Mutating a minibinder against E. coli flavodoxin/ferredoxin-NADP reductase

The target is the FAD-binding domain of Escherichia coli flavodoxin/ferredoxin-NADP reductase.

Target sequence: ADWVTGKVTKVQNWTDALFSLTVHAPVLPFTAGQFTKLGLEIDGERVQRAYSYVNSPDNPDLEFYLVTVPDGKLSPRLAALKPGDEVQVVSEAAGFFVLD

Starting binder sequence: SYEEVLEELLKAIEELNVSEEIKRRLKRLIRRMVRHPRRYGLTPEDISQLGINMIEPMKHGIPSEGFIALLANQ

In silico complex, binder last:
């Protein structure tokens, strides 16, 4: 998979465990409801997890909802990101687009 | 396991305070995630995170353009 570097532009807290990240990244076009993977380098290793695009495909402000999993390797670190921080994003989306 | 994640997500969806139609569409989507997970590189943890990240905002009435569009096509 081809990874691109995204820059966090906004963090919004909704609850103690639910956040959203807004990211600018040069991703390929996608269809509403598809997902990508977000990744961070942790201890020299890329740790990744799937996250659905919250934004419409026409919106360049990529948005993801994050629920922090307390024992998770990635989600607590994503929750700690701030505007200006970098995150890796898989450029090509995948997912469950259904024609009907 | 994929089955354990499926069961937990289906239970969580049933407990949402949303219409029966929305619950049905969410359950259909979760079942698709589990049907062929390796084709999309999804581990059980990936499906759990995707599911939780859909369900939790709905508990709080938080809007999502992407989720609205996705569910409209289910």
């Amino acid at each position: 998979a081809d990874w691109v570097t995204g820059k966090v532009t906004k963090v919004q807290n909704w609850t103690d465990a639910l956040f959203s990240l807004t990211v600018h990244a040069p991703v390929l076009p996608f269809t509403a409801g598809q997902f990508t993977k977000l990744g961070l380098e942790i201890d020299g290793e890329r740790v990744q997890r799937a996250y659905s695009y919250v934004n419409s495909p026409d919106n360049p402000d990529l948005e993801f909802y994050l629920v922090t999993v307390p024992d998770g390797k990635l989600s607590p670190r994503l929750a700690a990101l701030k505007p200006g921080d970098e995150v890796q994003v898989v450029s090509e989306a995948a997912g469950f687009f259904v024609l009907d | 396991s994929y089955e354990e994640v499926l069961e937990e997500l289906l239970k969580a969806i049933e407990e949402l305070n949303v219409s029966e139609e929305i619950k049905r569409r969410l359950k259909r989507l979760i079942r698709r995630m589990v049907r062929h997970p390796r084709r999309y590189g999804l581990t059980p943890e990936d499906i759990s995170q995707l599911g939780i990240n859909m369900i939790e905002p709905m508990k709080h009435g938080i809007p999502s353009e992407g989720f609205i569009a996705l569910l409209a096509n289910q």

All structures and outcomes here are computed predictions that have not been verified by measurement.

Round 1 tries L29I+P37Y. If these mutations were made, binding would probably be compromised. The new tyrosine in binder helix 2 reaches target F35, G95 and F97, but I29 loses leucine's contact with target F96. The binder shifts, and its M33 and Y40 also leave F96, which may outweigh the gain. The starting design remains the current lead.

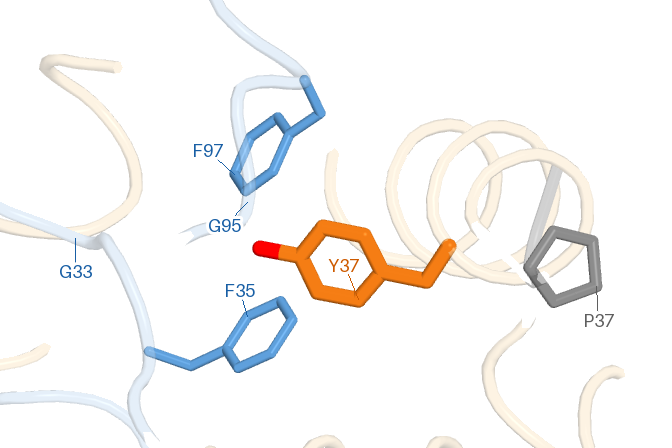
P37Y, with the old side chain in gray, the new one in orange, and target G33, F35, G95 and F97 in blue. Throughout, dashed lines are the polar contacts of just the one model drawn; the discussion ignores those that don't recur across predictions.

In round 2, the binder carrying I62L+G66S has a predicted association on par with the current lead. In the binder's loop, leucine covers target W14 and Y65 as isoleucine does. Serine adds hydrogen bonds to the backbone of target G33 and Y53, but helix 2 loses packing on target F96. Neither mutation is kept.

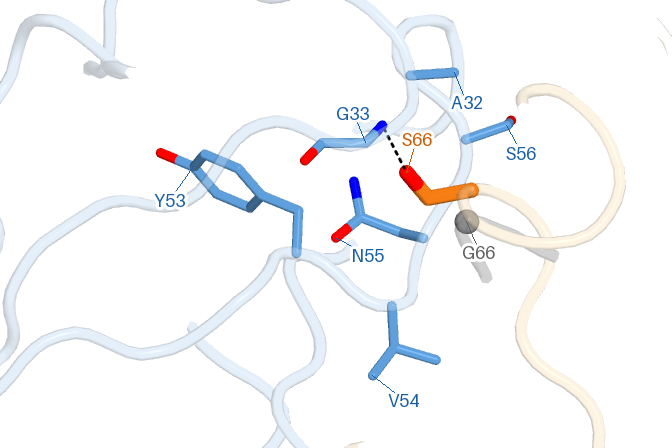
G66S beside target G33, Y53 and V54.

Round 3 makes D46E+L50W in helix 3, and the binder is expected to bind worse. Glutamate keeps the salt bridge to target K37 but loses the one to R49 and the hydrogen bond to A50's backbone. Tryptophan gives up target F35. The larger side chains may fit this patch poorly, and both are dropped.

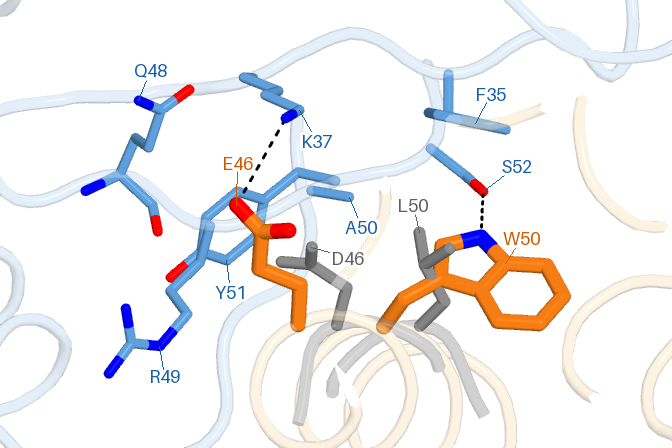
D46E+L50W among target F35, K37, R49, A50 and S52.

Round 4 brings E65Y+L70M to helix 4, which would probably improve binding. Where glutamate only grazes the surface, tyrosine lies against target A32 and S56, and its backbone hydrogen bonds to that of target V54. Methionine keeps leucine's contact with target G33 and adds F97. Either could help seat the helix, and the pair becomes the current lead.

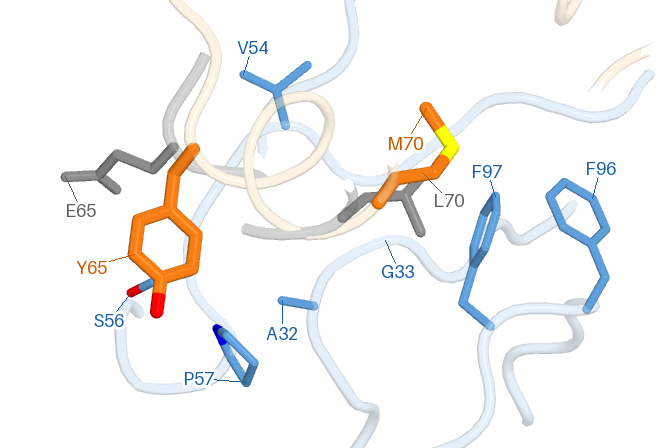
E65Y+L70M with target A32, G33, V54, S56 and F97.

For round 5's N53L+Y65I, predicted association is disfavored relative to the current lead. Leucine preserves the packing in helix 3 but cannot make asparagine's hydrogen bonds to the backbone of target Y65 and V67. Isoleucine loses the binder tyrosine's packing and its backbone bond to target V54. Either loss could matter, and the lead stands.

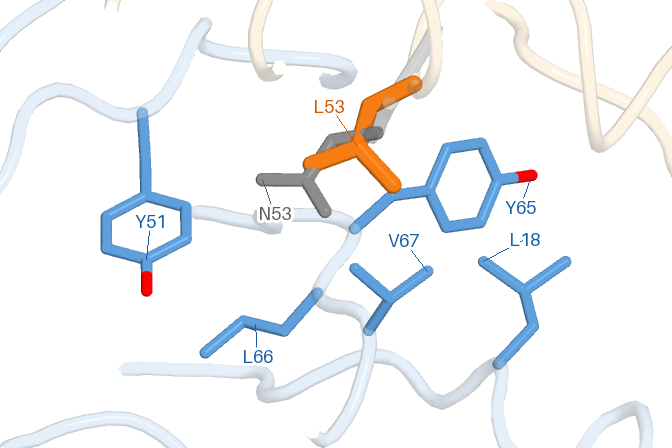
N53L facing target Y51, Y65, L66 and V67.

With N53V+F67L in round 6, the binder is predicted to bind about equally well, so the lead stays. Valine also forfeits asparagine's hydrogen bonds, and L67 loses phenylalanine's hold on target S52 and Y65. Those bonds appear dispensable, which points to Y65I as the likelier problem in round 5.

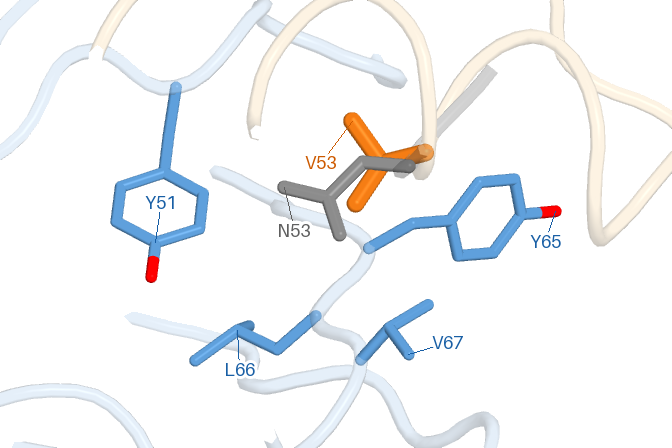
N53V facing target Y51, Y65, L66 and V67.

Round 7 tests Y40I+Y65A, and binding would probably suffer. I40 still meets target F35 and F96, though it loses G95. Alanine at binder position 65 only brushes target V54 and S56. Removing that ring again looks costly, although Y40I may contribute. Both are discarded.

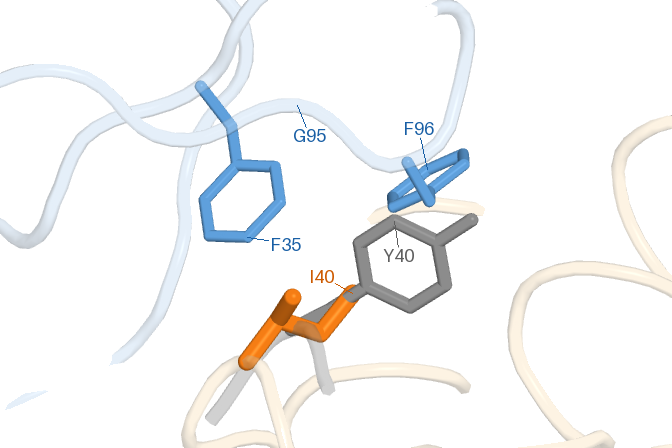
Y40I next to target F35, G95 and F96.

In round 8, modelled association of the binder carrying P57W+H60N is disfavored, and the lead holds. Tryptophan in helix 3 adds target W14, F19 and L66 to proline's contacts, while residue 60 trades target T15 for L18. Elsewhere, binder D46 loses its salt bridge to target R49, and binder Q49 its bond to target V67. The bulky ring may pry the helix out of place.

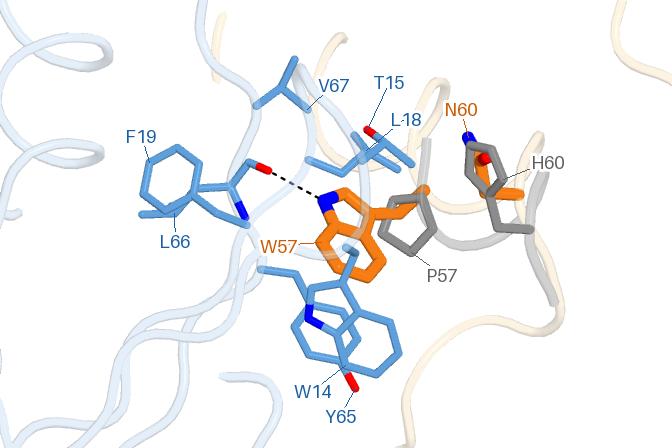
P57W+H60N among target W14, T15, L18, F19 and Y65.

If round 9's P57V+H60Y is made, the binder is expected to bind about as well as before. Compact valine rests on target L18 and Y65 just as proline does, and tyrosine takes over histidine's contact with target T15. Neither finds a new partner, and neither is kept.

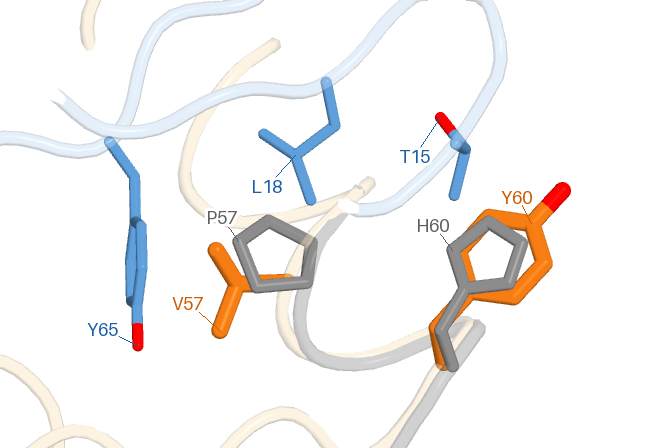
P57V+H60Y with target T15, L18 and Y65.

Round 10 introduces I52M+A69E, which would probably leave binding essentially untouched. Methionine offers target V67 another hydrophobic side chain in place of isoleucine. Glutamate loosens alanine's contact with target A32 and only skims the nearby surface. The lead is unchanged.

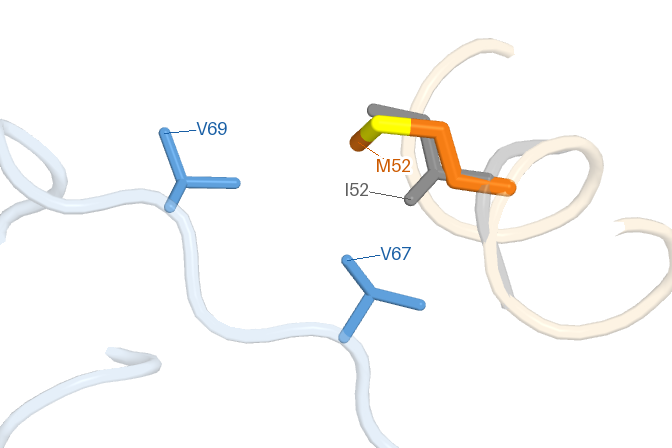
I52M near target V67 and V69.

For P57V+M70S in round 11, predicted association is level with the current lead, which stays. Valine again preserves proline's contacts. Serine exchanges methionine's packing on target G33 and F97 for a hydrogen bond to G33's backbone, suggesting that binder position 70 need not be large and hydrophobic.

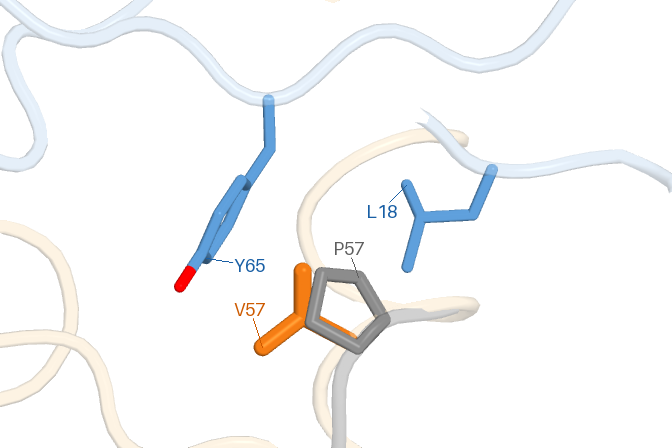
P57V beside target L18 and Y65.

Round 12 makes L29I+I68R, and the binder is predicted to bind better. I29 touches target F96 as leucine does, and binder position 68 in helix 4 has no lasting target contact before or after. The contacts do not explain the gain. Both mutations join the current lead.

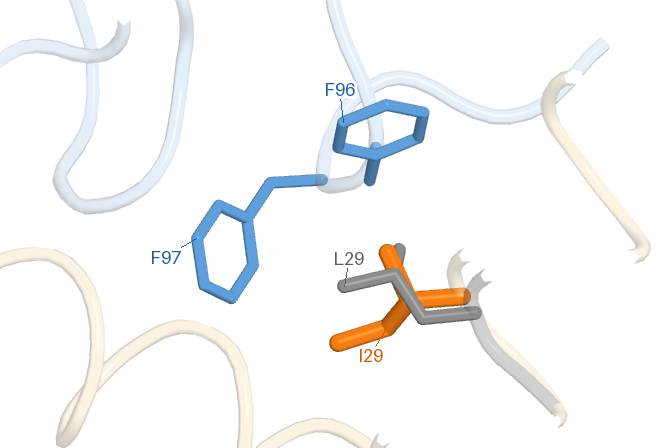
L29I beside target F96 and F97.

If round 13's P37Y+N53S were made, binding would probably improve slightly. Unlike proline, Y37 lies against target F35, G95 and F96, and it hydrogen bonds to F96's backbone. Serine retains only packing on target Y65. The added aromatic contact may offset that loss, and this time, unlike in round 1, binder I29 and M33 stay on target F96. The pair is carried forward.

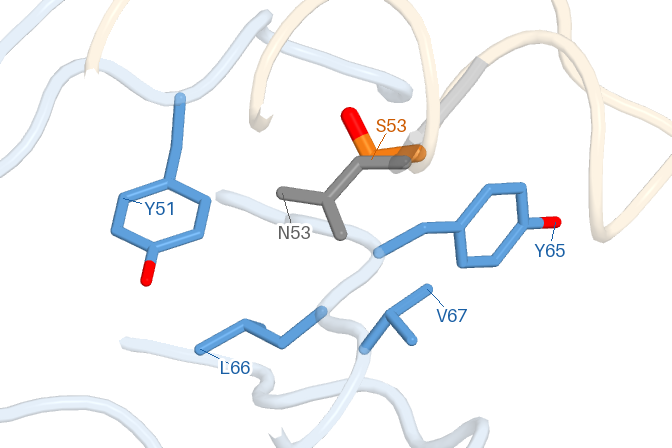
N53S facing target Y51, Y65, L66 and V67.

In round 14, computed association of the binder carrying D46L+M70W is strongly disfavored. No reliable bound arrangement emerges, so the new contacts are unknown. Leucine cannot reproduce aspartate's salt bridge to target R49 or its hydrogen bond to A50, and tryptophan might crowd target G33 and F96. The lead stands.

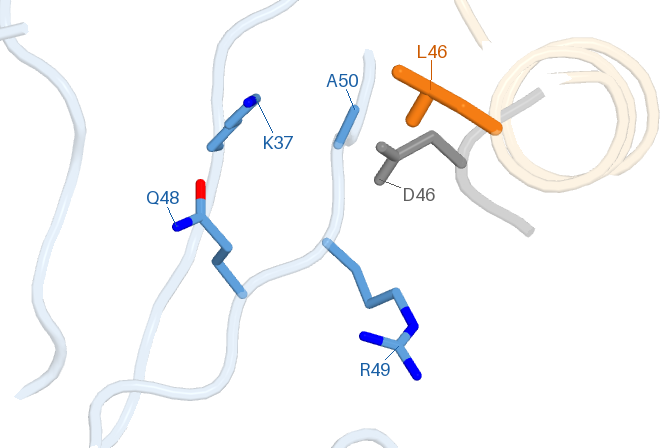
D46L with target K37, Q48, R49 and A50.

With D46S+Q49T in round 15, the binder is expected to bind about equally well. Serine hardly reaches target R49 and A50. Threonine loses glutamine's hydrogen bonds to target Y51 and V67 but forms one to target R49, perhaps compensating for the missing salt bridge. The pair is not adopted.

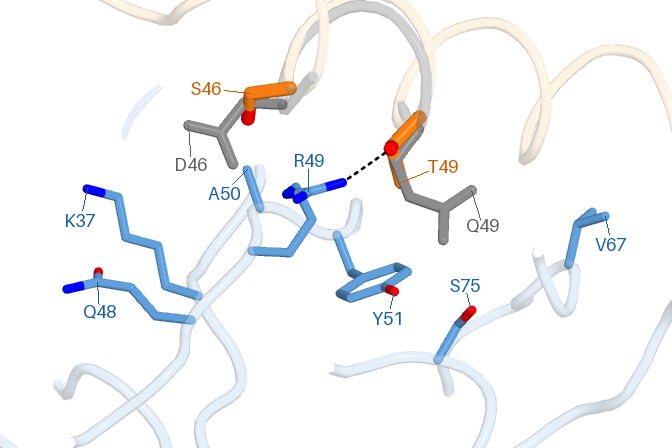
D46S+Q49T among target R49, A50, Y51 and V67.

Round 16 tries T43D+P57Y, which would probably weaken binding. In the binder's loop, aspartate turns a hydrogen bond with target R49 into a salt bridge. Tyrosine adds packing on target W14 and bonds to the backbone of F19 and L66. Yet binder Q49 and S53 lose contacts, suggesting again that a large ring at 57 disturbs helix 3. Both are dropped.

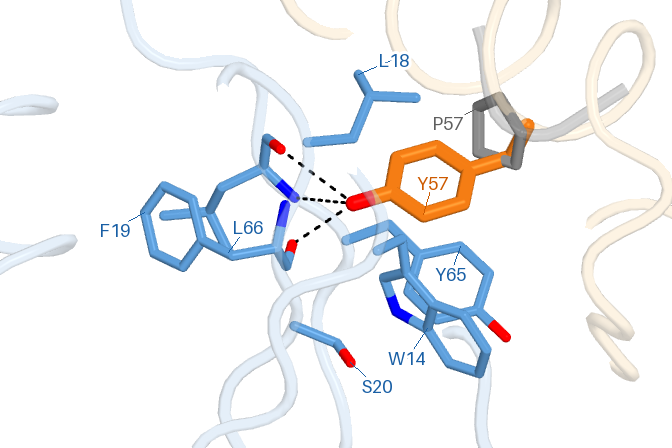
P57Y among target W14, L18, F19, Y65 and L66.

For round 17's Y65R+M70N, predicted association is strongly disfavored relative to the current lead. Arginine touches target V54 and N55 but loses A32, S56, P57 and the backbone bond to V54. Asparagine keeps target F96 and loses G33. Losing the tyrosine is a plausible cause, though the two effects cannot be separated. Neither is kept.

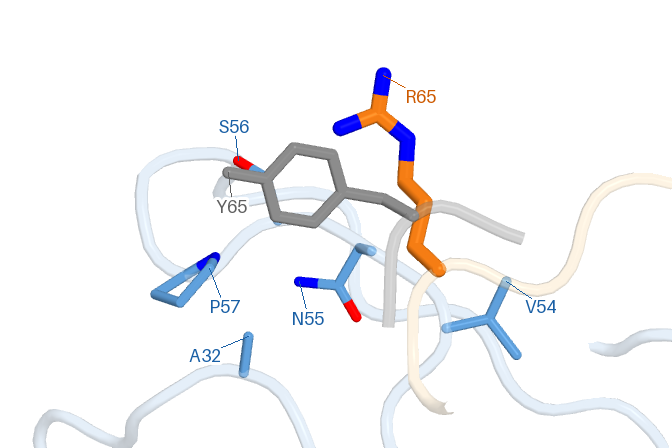
Y65R with target A32, V54, N55, S56 and P57.

The best design overall is the lead from round 13, carrying L29I+P37Y+N53S+E65Y+I68R+L70M. It is predicted to bind far better than the starting design, with a confidently modelled interface.

Final binder sequence: SYEEVLEELLKAIEELNVSEEIKRRLKRIIRRMVRHYRRYGLTPEDISQLGISMIEPMKHGIPSYGFRAMLANQ

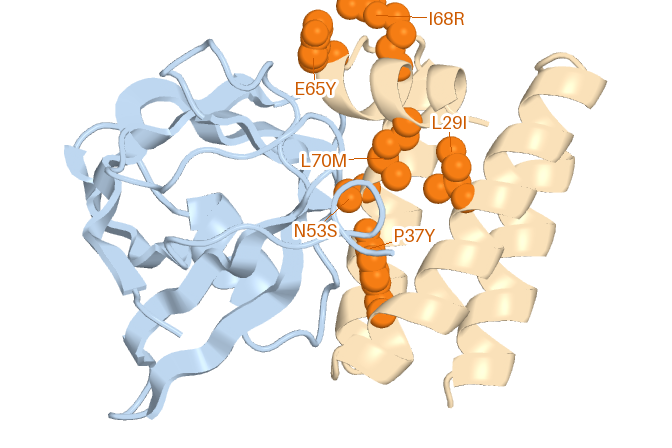
The final complex, with the target in pale blue, the binder in pale orange and the mutated side chains as orange spheres.

The predictions favor a binder with tyrosine at position 65, spread over target A32 and N55 to P57, with its backbone bonded to target V54. Every pair that replaces this tyrosine fares worse, although none isolates it. They also favor covering target F35 and F96 with hydrophobic and aromatic side chains, here binder I29, M33, Y37, Y40, L42 and L50. Target R49 appears to want polar partners, such as binder T43 and D46, though a salt bridge is not essential.

At binder position 57, the predictions favor compact proline or valine against target L18 and Y65. Binder positions 53 and 70 are more permissive, each accepting serine in the pairs tried. The combinations to avoid are D46E+L50W, D46L+M70W and those with a large ring at 57, where extra local contacts come with losses along the rest of helix 3.